# Side-chain changes in an antibody Fv against a Streptomyces protein

The target was a colicin D immunity protein domain-containing protein from Streptomyces, possibly a single domain of it: MDAAVPGPPAPVPAGSRMNPPRRRSWRTPADVAPDSAAAEQLRLLDGFASGRITAADFALGWHPARRASTANGERLHGPLYALFNEVFMLLEDYTHDPSLHEEGDLSDAELLAAVKSLGRG

The binder began as this antibody Fv: VH: QVQLVQSGAEVKKPGASVKVSCKASGYNFTHSIVEWVRQAPRQGLEWMGEINASNGNIRLNQKFKDRVTMTRDTSTSTVYMELSSLRSEDTAVYYCARFDYILDAAYWGQGTLVTVSS VL: DIVMTQTPLSLSVTPGQPASISCRSSQSVVSYYGFTHLYWYLHKPGQPPQLLIYEVSRRASGVPDRFSGSGSGTDFTLKISRVEAEDVGVYYCMQASEDSYTFGGGTKVEIK

Here is the predicted structure of the unmutated complex.
């Protein structure tokens, strides 16, 4: 049985190049396009901070939305980057499954208090 | 499929208490917040409060703060709302609901009629 | 608490004609992150309430596009472009702040 690996696609001729899409970038929550993965992260953060979703659902939704934001080429700068980085760092110490909780992990209540502190800024 | 099934109708005298149950299925119960909403005859919808099924924390409409208790039993995926010191104006249909802000959906129980009469 | 005021209290509408319902909040319902947690529900006789619109203008799954929401600040509107018999019921706006949730007083929609 032959196994064939397709070769790389042919280069695009210079006269027919598509313009590369501009990467979307934002500095503040107000700048974020509503249809973006960054907007989904903001929605999750707002829902959690205001008590509308649980810590488990916040954590479970955050990571896929963050990965989608990166995959979509979305860029975060300034205060928005700082905010999302703080959330990422908090979630590194959180597990949504209580049976997997380790010493030093944030409780749901500790996570909520930390997130509310970030939002009041 | 998401379902919220409530306990049956109740008739109570003034001064008594009532405890309404709401059994959840079709989703991860401990990842949810359950709301309680009532509607008195010829009146609008009124939010009573909510319980976080993961940790048992509650948030209440201040109108009910001294008369409402909410609990949950994770082993049966059931939440309870107890309203004490009943008055005739507490006659209403009581709903449990899950407002799912992630899926942009709302799921409601069938309602429980509580009648308070002398 | 944030008070939600709906007008009119009732509408009687010829089938196929538009309807418009107003909701005004006593204070801003905009979160720190710029989201406006303003919702519309339909409560039909003999059924639990049904979510129509979330975040001012976004239709819930399965809701026909003849329903649209709009507004900003403290003034919000639900429009039904062509009222059908199945649209009969009481419409409620709701706000969802971190302190409490508040429903409007309701608008009853009937067919002529």
């Amino acid at each position: 049985m032959d196994a064939a690996v397709p070769g790389p696609p042919a280069p695009v001729p210079a006269g027919s190049r598509m313009n590369p899409p501009r990467r979307r970038s934002w500095r503040t929550p107000a700048d974020v396009a509503p249809d973006s993965a960054a907007a989904e992260q903001l929605r999750l953060l707002d829902g959690f901070a205001s008590g509308r979703i649980t810590a488990a659902d916040f954590a479970l939704g955050w990571h896929p939305a963050r990965r989608a934001s990166t995959a979509n080429g979305e860029r975060l700068h300034g205060p928005l980057y700082a905010l999302f980085n703080e959330v990422f760092m908090l979630l590194e110490d959180y597990t949504h499954d209580p049976s997997l909780h380790e010493e030093g992990d944030l409780s749901d209540a500790e996570l909520l208090a930390a997130v509310k502190s970030l939002g009041r800024g | 499929q998401v379902q919220l099934v409530q306990s049956g109708a109740e008739v109570k005298k003034p001064g008594a208490s009532v405890k309404v149950s709401c059994k959840a299925s079709g989703y991860n119960f401990t990842h949810s917040i359950v709301e309680w909403v009532r509607q008195a005859p010829r009146q609008g919808l009124e939010w009573m409060g909510e319980i976080n099924a993961s940790n048992g924390n509650i948030r209440l409409n201040q109108k009910f703060k001294d008369r409402v208790t909410m609990t949950r039993d994770t082993s049966t995926s059931t939440v309870y709302m107890e309203l004490s010191s009943l008055r005739s104006e507490d006659t209403a249909v009581y709903y449990c609901a899950r407002f799912d802000y992630i899926l942009d959906a709302a799921y409601w129980g069938q309602g429980t009629l509580v009648t308070v009469s002398s | 608490d944030i008070v939600m005021t709906q007008t009119p209290l009732s509408l009687s509408v010829t089938p196929g004609q538009p309807a418009s319902i107003s909701c005004r909040s006593s204070q801003s319902v905009v979160s720190y992150y710029g989201f406006t947690h303003l919702y519309w529900y339909l409560h039909k006789p003999g059924q639990p309430p049904q979510l129509l619109i979330y975040e001012v203008s976004r239709r819930a799954s399965g809701v026909p596009d003849r329903f649209s929401g709009s507004g900003s600040g403290t003034d919000f509107t639900l429009k039904i472009s062509r009222v059908e018999a199945e649209d009969v019921g009481v419409y409620y706006c709701m706000q969802a702040s971190e302190d409490s949730y508040t429903f409007g007083g309701g608008t009853k929609v009937e067919i002529k």

Heavy- and light-chain residues carry the prefixes H: and L:, and target residues carry none. Numbering runs sequentially along each chain rather than following an antibody scheme. All structures and outcomes here were computed, and none came from measurement.

The site centred on a largely helical stretch from L42 to D57, interrupted by a loop from G51 to T54. On the heavy-chain side, H:I33 lay against R52, I53 and T54, while the backbone of H:H31 hydrogen-bonded to T54. CDR-H3 met R52 through H:Y101, and L44, I53 and D57 through H:I102. CDR-L1 surrounded D46, with hydrogen bonds from L:S31 and L:H37 and aromatic cover from L:Y33 and L:F35.

Each mutant was built on the best design so far, called the reference, and compared with it.

## Around S50 and the G51–T54 loop

H:G56->L, in CDR-H2, left predicted affinity about where it was. Neither glycine nor leucine made lasting contact with the target, so the added hydrophobic group apparently had nothing to bury against. The starting design remained the reference.

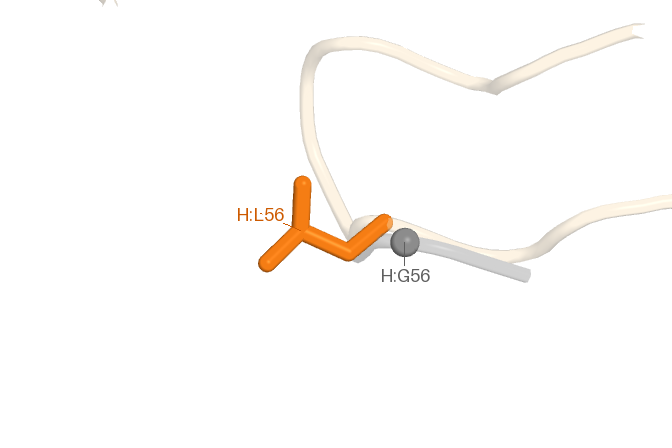
H:G56->L, with the old residue in gray and the new in orange; target residues, blue in these close-ups, are too distant to appear here. These views use one predicted model apiece and draw its polar contacts as dashes; only those that persist from model to model count as bonds in the text.

L:E98->S, in CDR-L3, made little difference and was not kept. Glutamate had rested against S50, whereas serine found no steady partner, and the hydrogen bond from the L:A96 backbone to R52 also disappeared. Those contacts seemed to contribute little on balance.

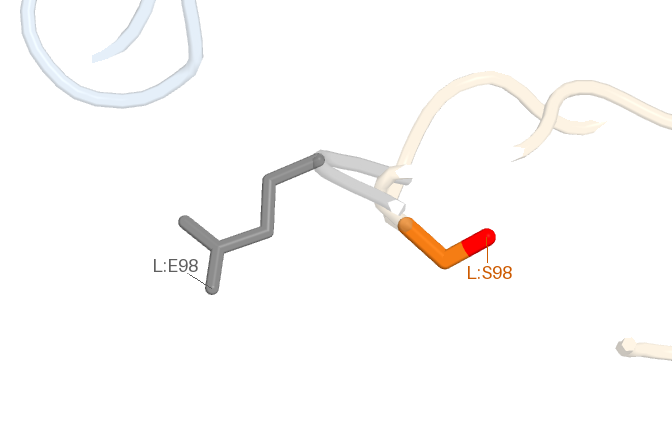
L:E98->S, with the old binder laid onto the new pose and no target residue near enough to draw.

With H:I33->P, in CDR-H1, predicted affinity fell sharply, and isoleucine stayed. It had spanned R52, I53 and T54, but the mutant could not be placed reliably on the target, so its contacts were unknown. Proline has less reach, restricts the backbone and lacks an amide hydrogen, so it may have both removed packing and distorted the binder's loop.

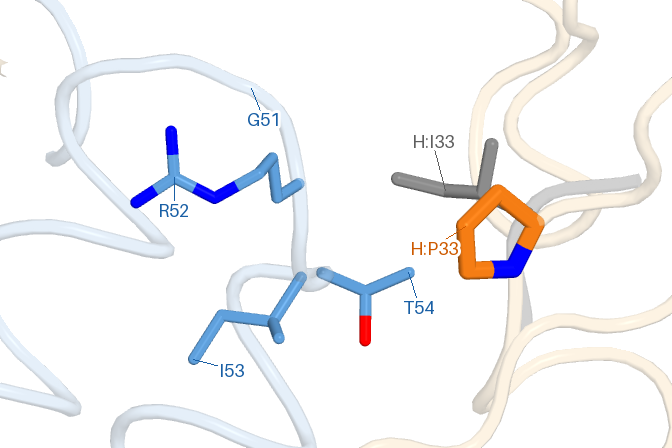
H:I33->P, with the mutant laid onto the earlier design's pose beside G51, R52, I53 and T54.

L:A96->Y, in CDR-L3, was expected to help, and this mutant became the reference. Alanine had hydrogen-bonded to R52 through its backbone. Tyrosine instead lay along R52 and bonded to the backbone of S50, a plausible use of a flat ring with a polar tip.

Elsewhere, H:Y101 gained packing and a backbone hydrogen bond with R43, plus a hydrogen bond to D46. L:H37 lost its hold on R52, and L:R58 no longer sat near the like charge of R43. The benefit may have come partly from this wider rearrangement.

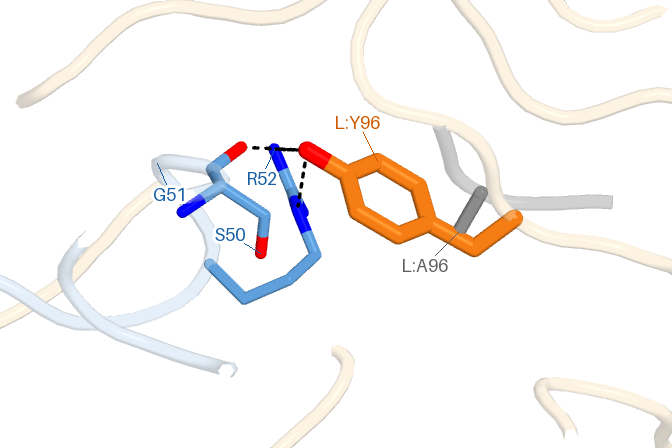
L:A96->Y beside target residues S50, G51 and R52.

Predicted affinity fell with H:N52->H, in CDR-H2, which was set aside. Asparagine had only grazed T54, and histidine did no more than brush G51 and T54. H:I102 gained contact with R43 and L:Y32 with R120, but H:Y101 lost its interactions with R43 and D46, and L:R58 again approached R43. The larger ring may have shifted the pose without gaining a useful grip of its own.

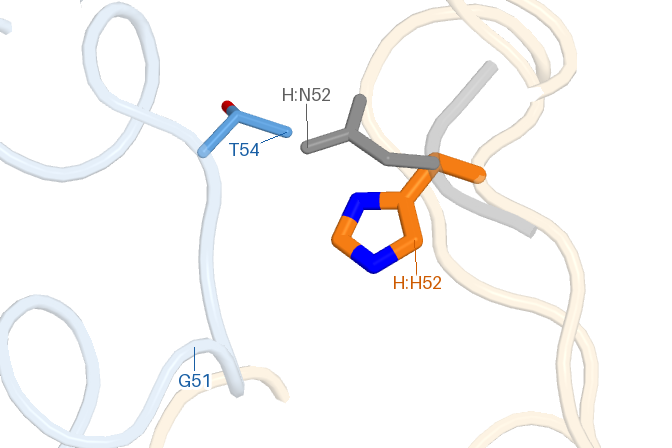
H:N52->H with target residues G51 and T54.

## CDR-L1 and the helix bearing D46

L:F35->S was expected to hurt, so phenylalanine was retained. Its ring had covered L42, R43 and D46, which serine hardly reached. New contacts formed elsewhere, including L:Y33 with L83 and L:H37 with D46, but hydrogen bonds from H:H31 to D57 and H:Y101 to D46 were lost, as was H:I102's contact with L44. A small polar group probably could not replace a broad nonpolar surface against this helix.

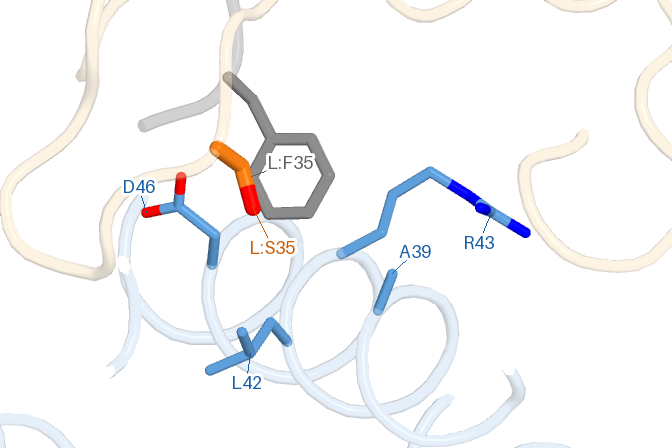
L:F35->S next to target residues A39, L42, R43 and D46.

L:H37->Y raised predicted affinity and joined L:Y96 in the reference. Histidine had been hydrogen-bonded to D46, whereas tyrosine bonded to both D46 and R52 and nestled against them. Its longer reach likely let it bridge the acidic and basic side chains.

H:R59 also gained a hydrogen bond to the G51 backbone, and L:Y32 to the R120 backbone. Against that, H:H31 lost its bond to D57, and H:Y101 its bonds to R43 and D46.

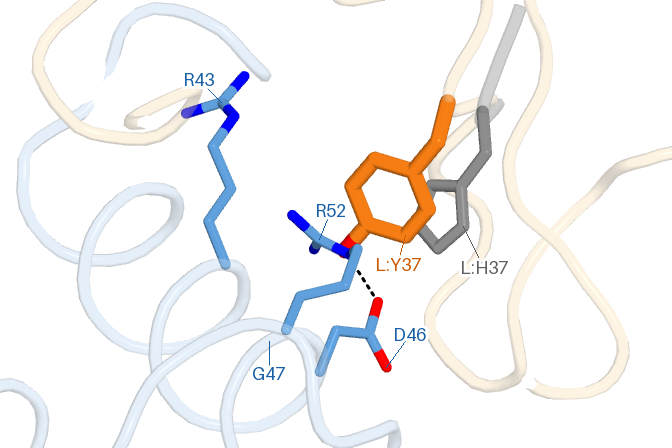
L:H37->Y among target residues R43, D46, G47 and R52.

## CDR-H2 near D108

H:S54->R brought a large fall in predicted affinity and was discarded. Serine had only skimmed D108. Arginine formed a salt bridge with it and hydrogen-bonded to Y94 and the H96 backbone, while the light chain lost the bond from L:Y32 to R120 and a salt bridge from L:R58 to E40. Accommodating the long side chain may have disturbed the overall fit, but the contacts did not explain so large a drop.

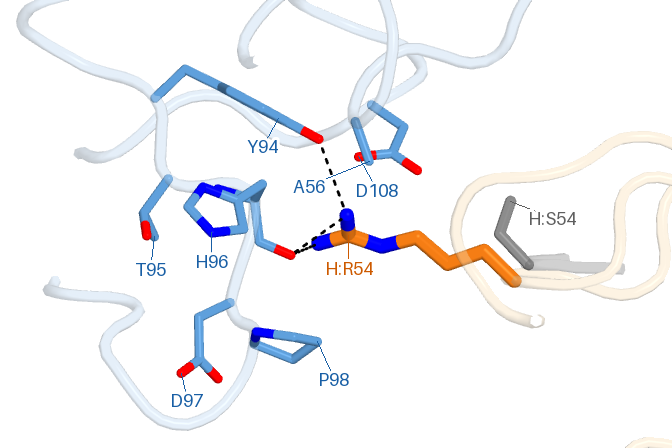
H:S54->R with target residues A56, Y94 to P98, and D108.

## CDR-H3 and CDR-L3 around R52 and I53

Predicted affinity rose with H:Y101->F, in CDR-H3, and the mutation was carried forward. By this stage the tyrosine had only a glancing contact with R52. Phenylalanine settled against R43, G47, R52 and I53, although the hydrogen bonds from L:Y32 to R120 and L:Y37 to R52 were lost. Burying a hydroxyl without a partner is costly, so its removal probably let the ring sit closer to the target.

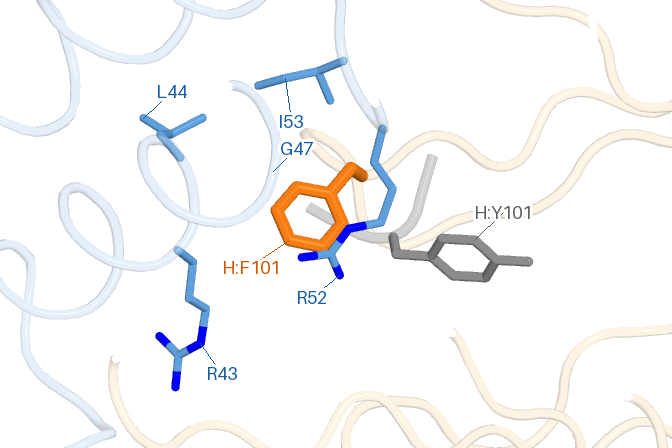
H:Y101->F amid target residues R43, L44, G47, R52 and I53.

On the light chain, L:Y101->R in CDR-L3 lowered predicted affinity and was dropped. Both side chains made only marginal contact with R52. L:Y37 regained its bond to R52 and L:E98 met S50, but H:F101 came away from G47. That looser fit, or the added positive charge near R52, could have been responsible.

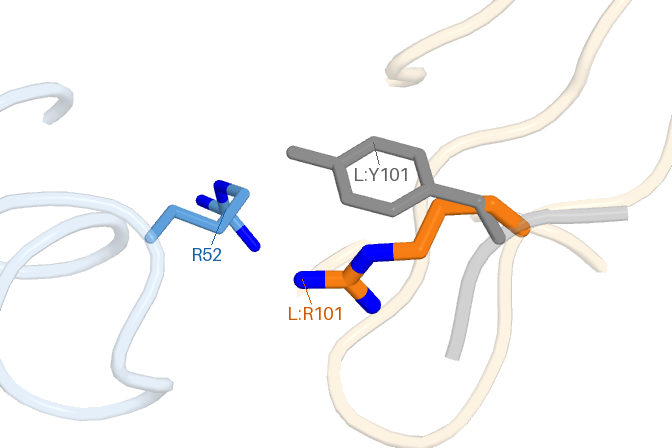
L:Y101->R beside target residue R52.

H:I102->L, in CDR-H3, was predicted to be about neutral, and the reference stood. Leucine leaned on D57 just as isoleucine had, suggesting that the position tolerated different branching in a hydrophobic side chain of the same size.

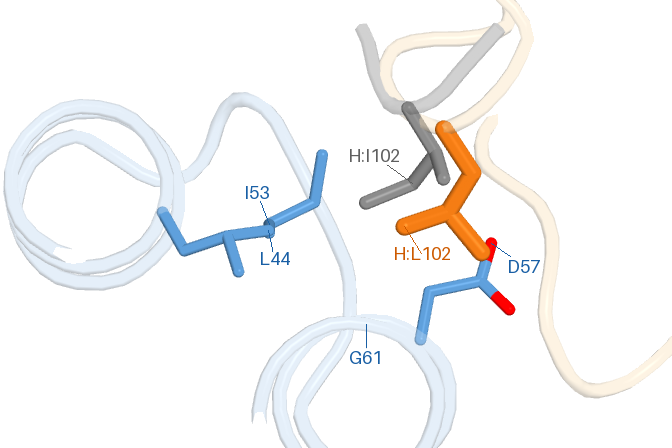
H:I102->L with target residues L44, I53, D57 and G61.

At the same position, H:I102->N was expected to hurt and was not adopted. Asparagine gave up the packing against D57 and only brushed L44 and I53. H:F101 also lost contact with G47 and R52, and L:Y32 with G119. Together with the leucine result, this suggested that nonpolar bulk here helped seat the neighbouring ring.

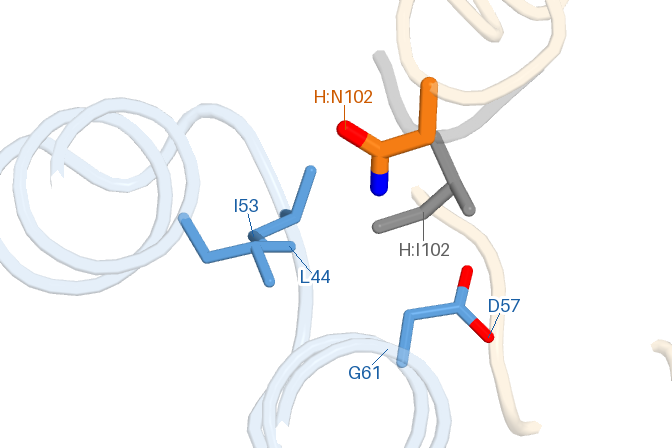
H:I102->N with target residues L44, I53, D57 and G61.

## The margins of CDR-L3 and CDR-H2

Predicted affinity fell steeply with L:S97->F, leaving the reference unchanged. Neither residue engaged the target steadily, yet H:F101 lost contact with G47, and L:Y32 with G119. A bulky ring beside L:Y96 may have reshaped CDR-L3, though these modest contact changes left the size of the effect unexplained.

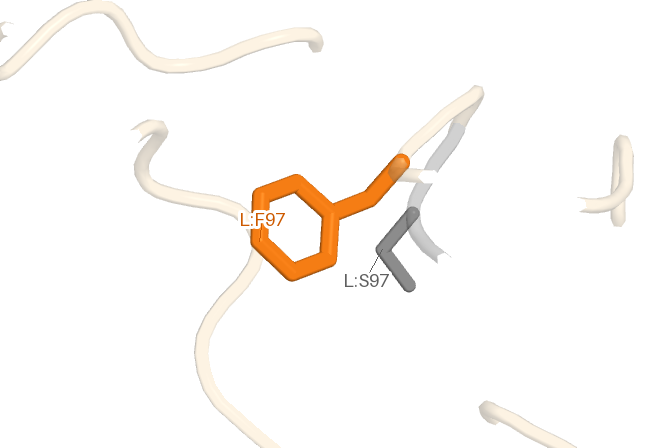
L:S97->F, with no target residue close enough to draw.

H:S54->G, in CDR-H2, had no clear effect on predicted affinity, and serine stayed. Its faint contact with D108 vanished at no apparent cost. The position seemed to need no side chain, even though it had tolerated arginine poorly.

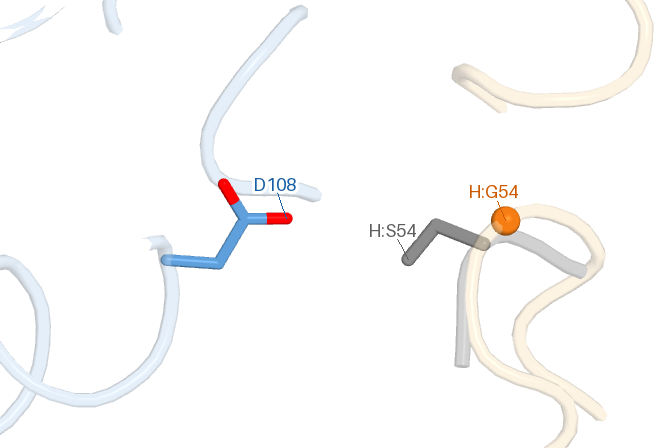
H:S54->G near target residue D108.

## The whole interface

The best design combined L:A96->Y, L:H37->Y and H:Y101->F. Its predicted affinity was far above that of the start, and its interface was modelled with confidence.

Its sequence was: VH: QVQLVQSGAEVKKPGASVKVSCKASGYNFTHSIVEWVRQAPRQGLEWMGEINASNGNIRLNQKFKDRVTMTRDTSTSTVYMELSSLRSEDTAVYYCARFDFILDAAYWGQGTLVTVSS VL: DIVMTQTPLSLSVTPGQPASISCRSSQSVVSYYGFTYLYWYLHKPGQPPQLLIYEVSRRASGVPDRFSGSGSGTDFTLKISRVEAEDVGVYYCMQYSEDSYTFGGGTKVEIK

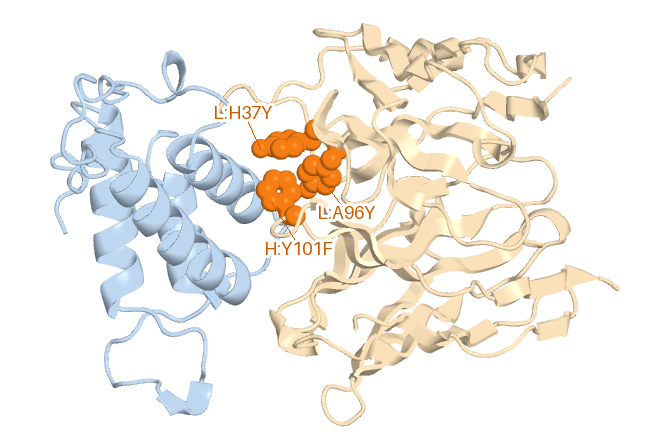
The final complex, with the target in pale blue, the binder in pale orange and the side chains that differ from the start as orange spheres.

The predictions favored aromatic side chains gathered around R52 and the adjoining helix. Tyrosine suited places with a hydrogen-bond partner, as the S50 backbone was for L:Y96 and D46 was for L:Y37. Phenylalanine suited places dominated by packing, with H:F101 against G47 and I53, and L:F35 over L42 and R43. Aliphatic residues supported these rings: H:I33 across R52 to T54, and isoleucine or leucine at H:102.

Polar contacts completed the modelled interface, including L:S31 with D46, H:R59 with the S50 and G51 backbone, and salt bridges from H:R98 to D57 and L:E55 to R43. No mutant tested those binder positions directly.

The predictions disfavored proline at H:33, smaller polar residues at L:35 and H:102, arginine at H:54 or L:101, and added bulk in the form of histidine at H:52 or phenylalanine at L:97. Overall, they favored a closer fit around D46, G47 and R52 over longer side chains reaching out from the edge of the site.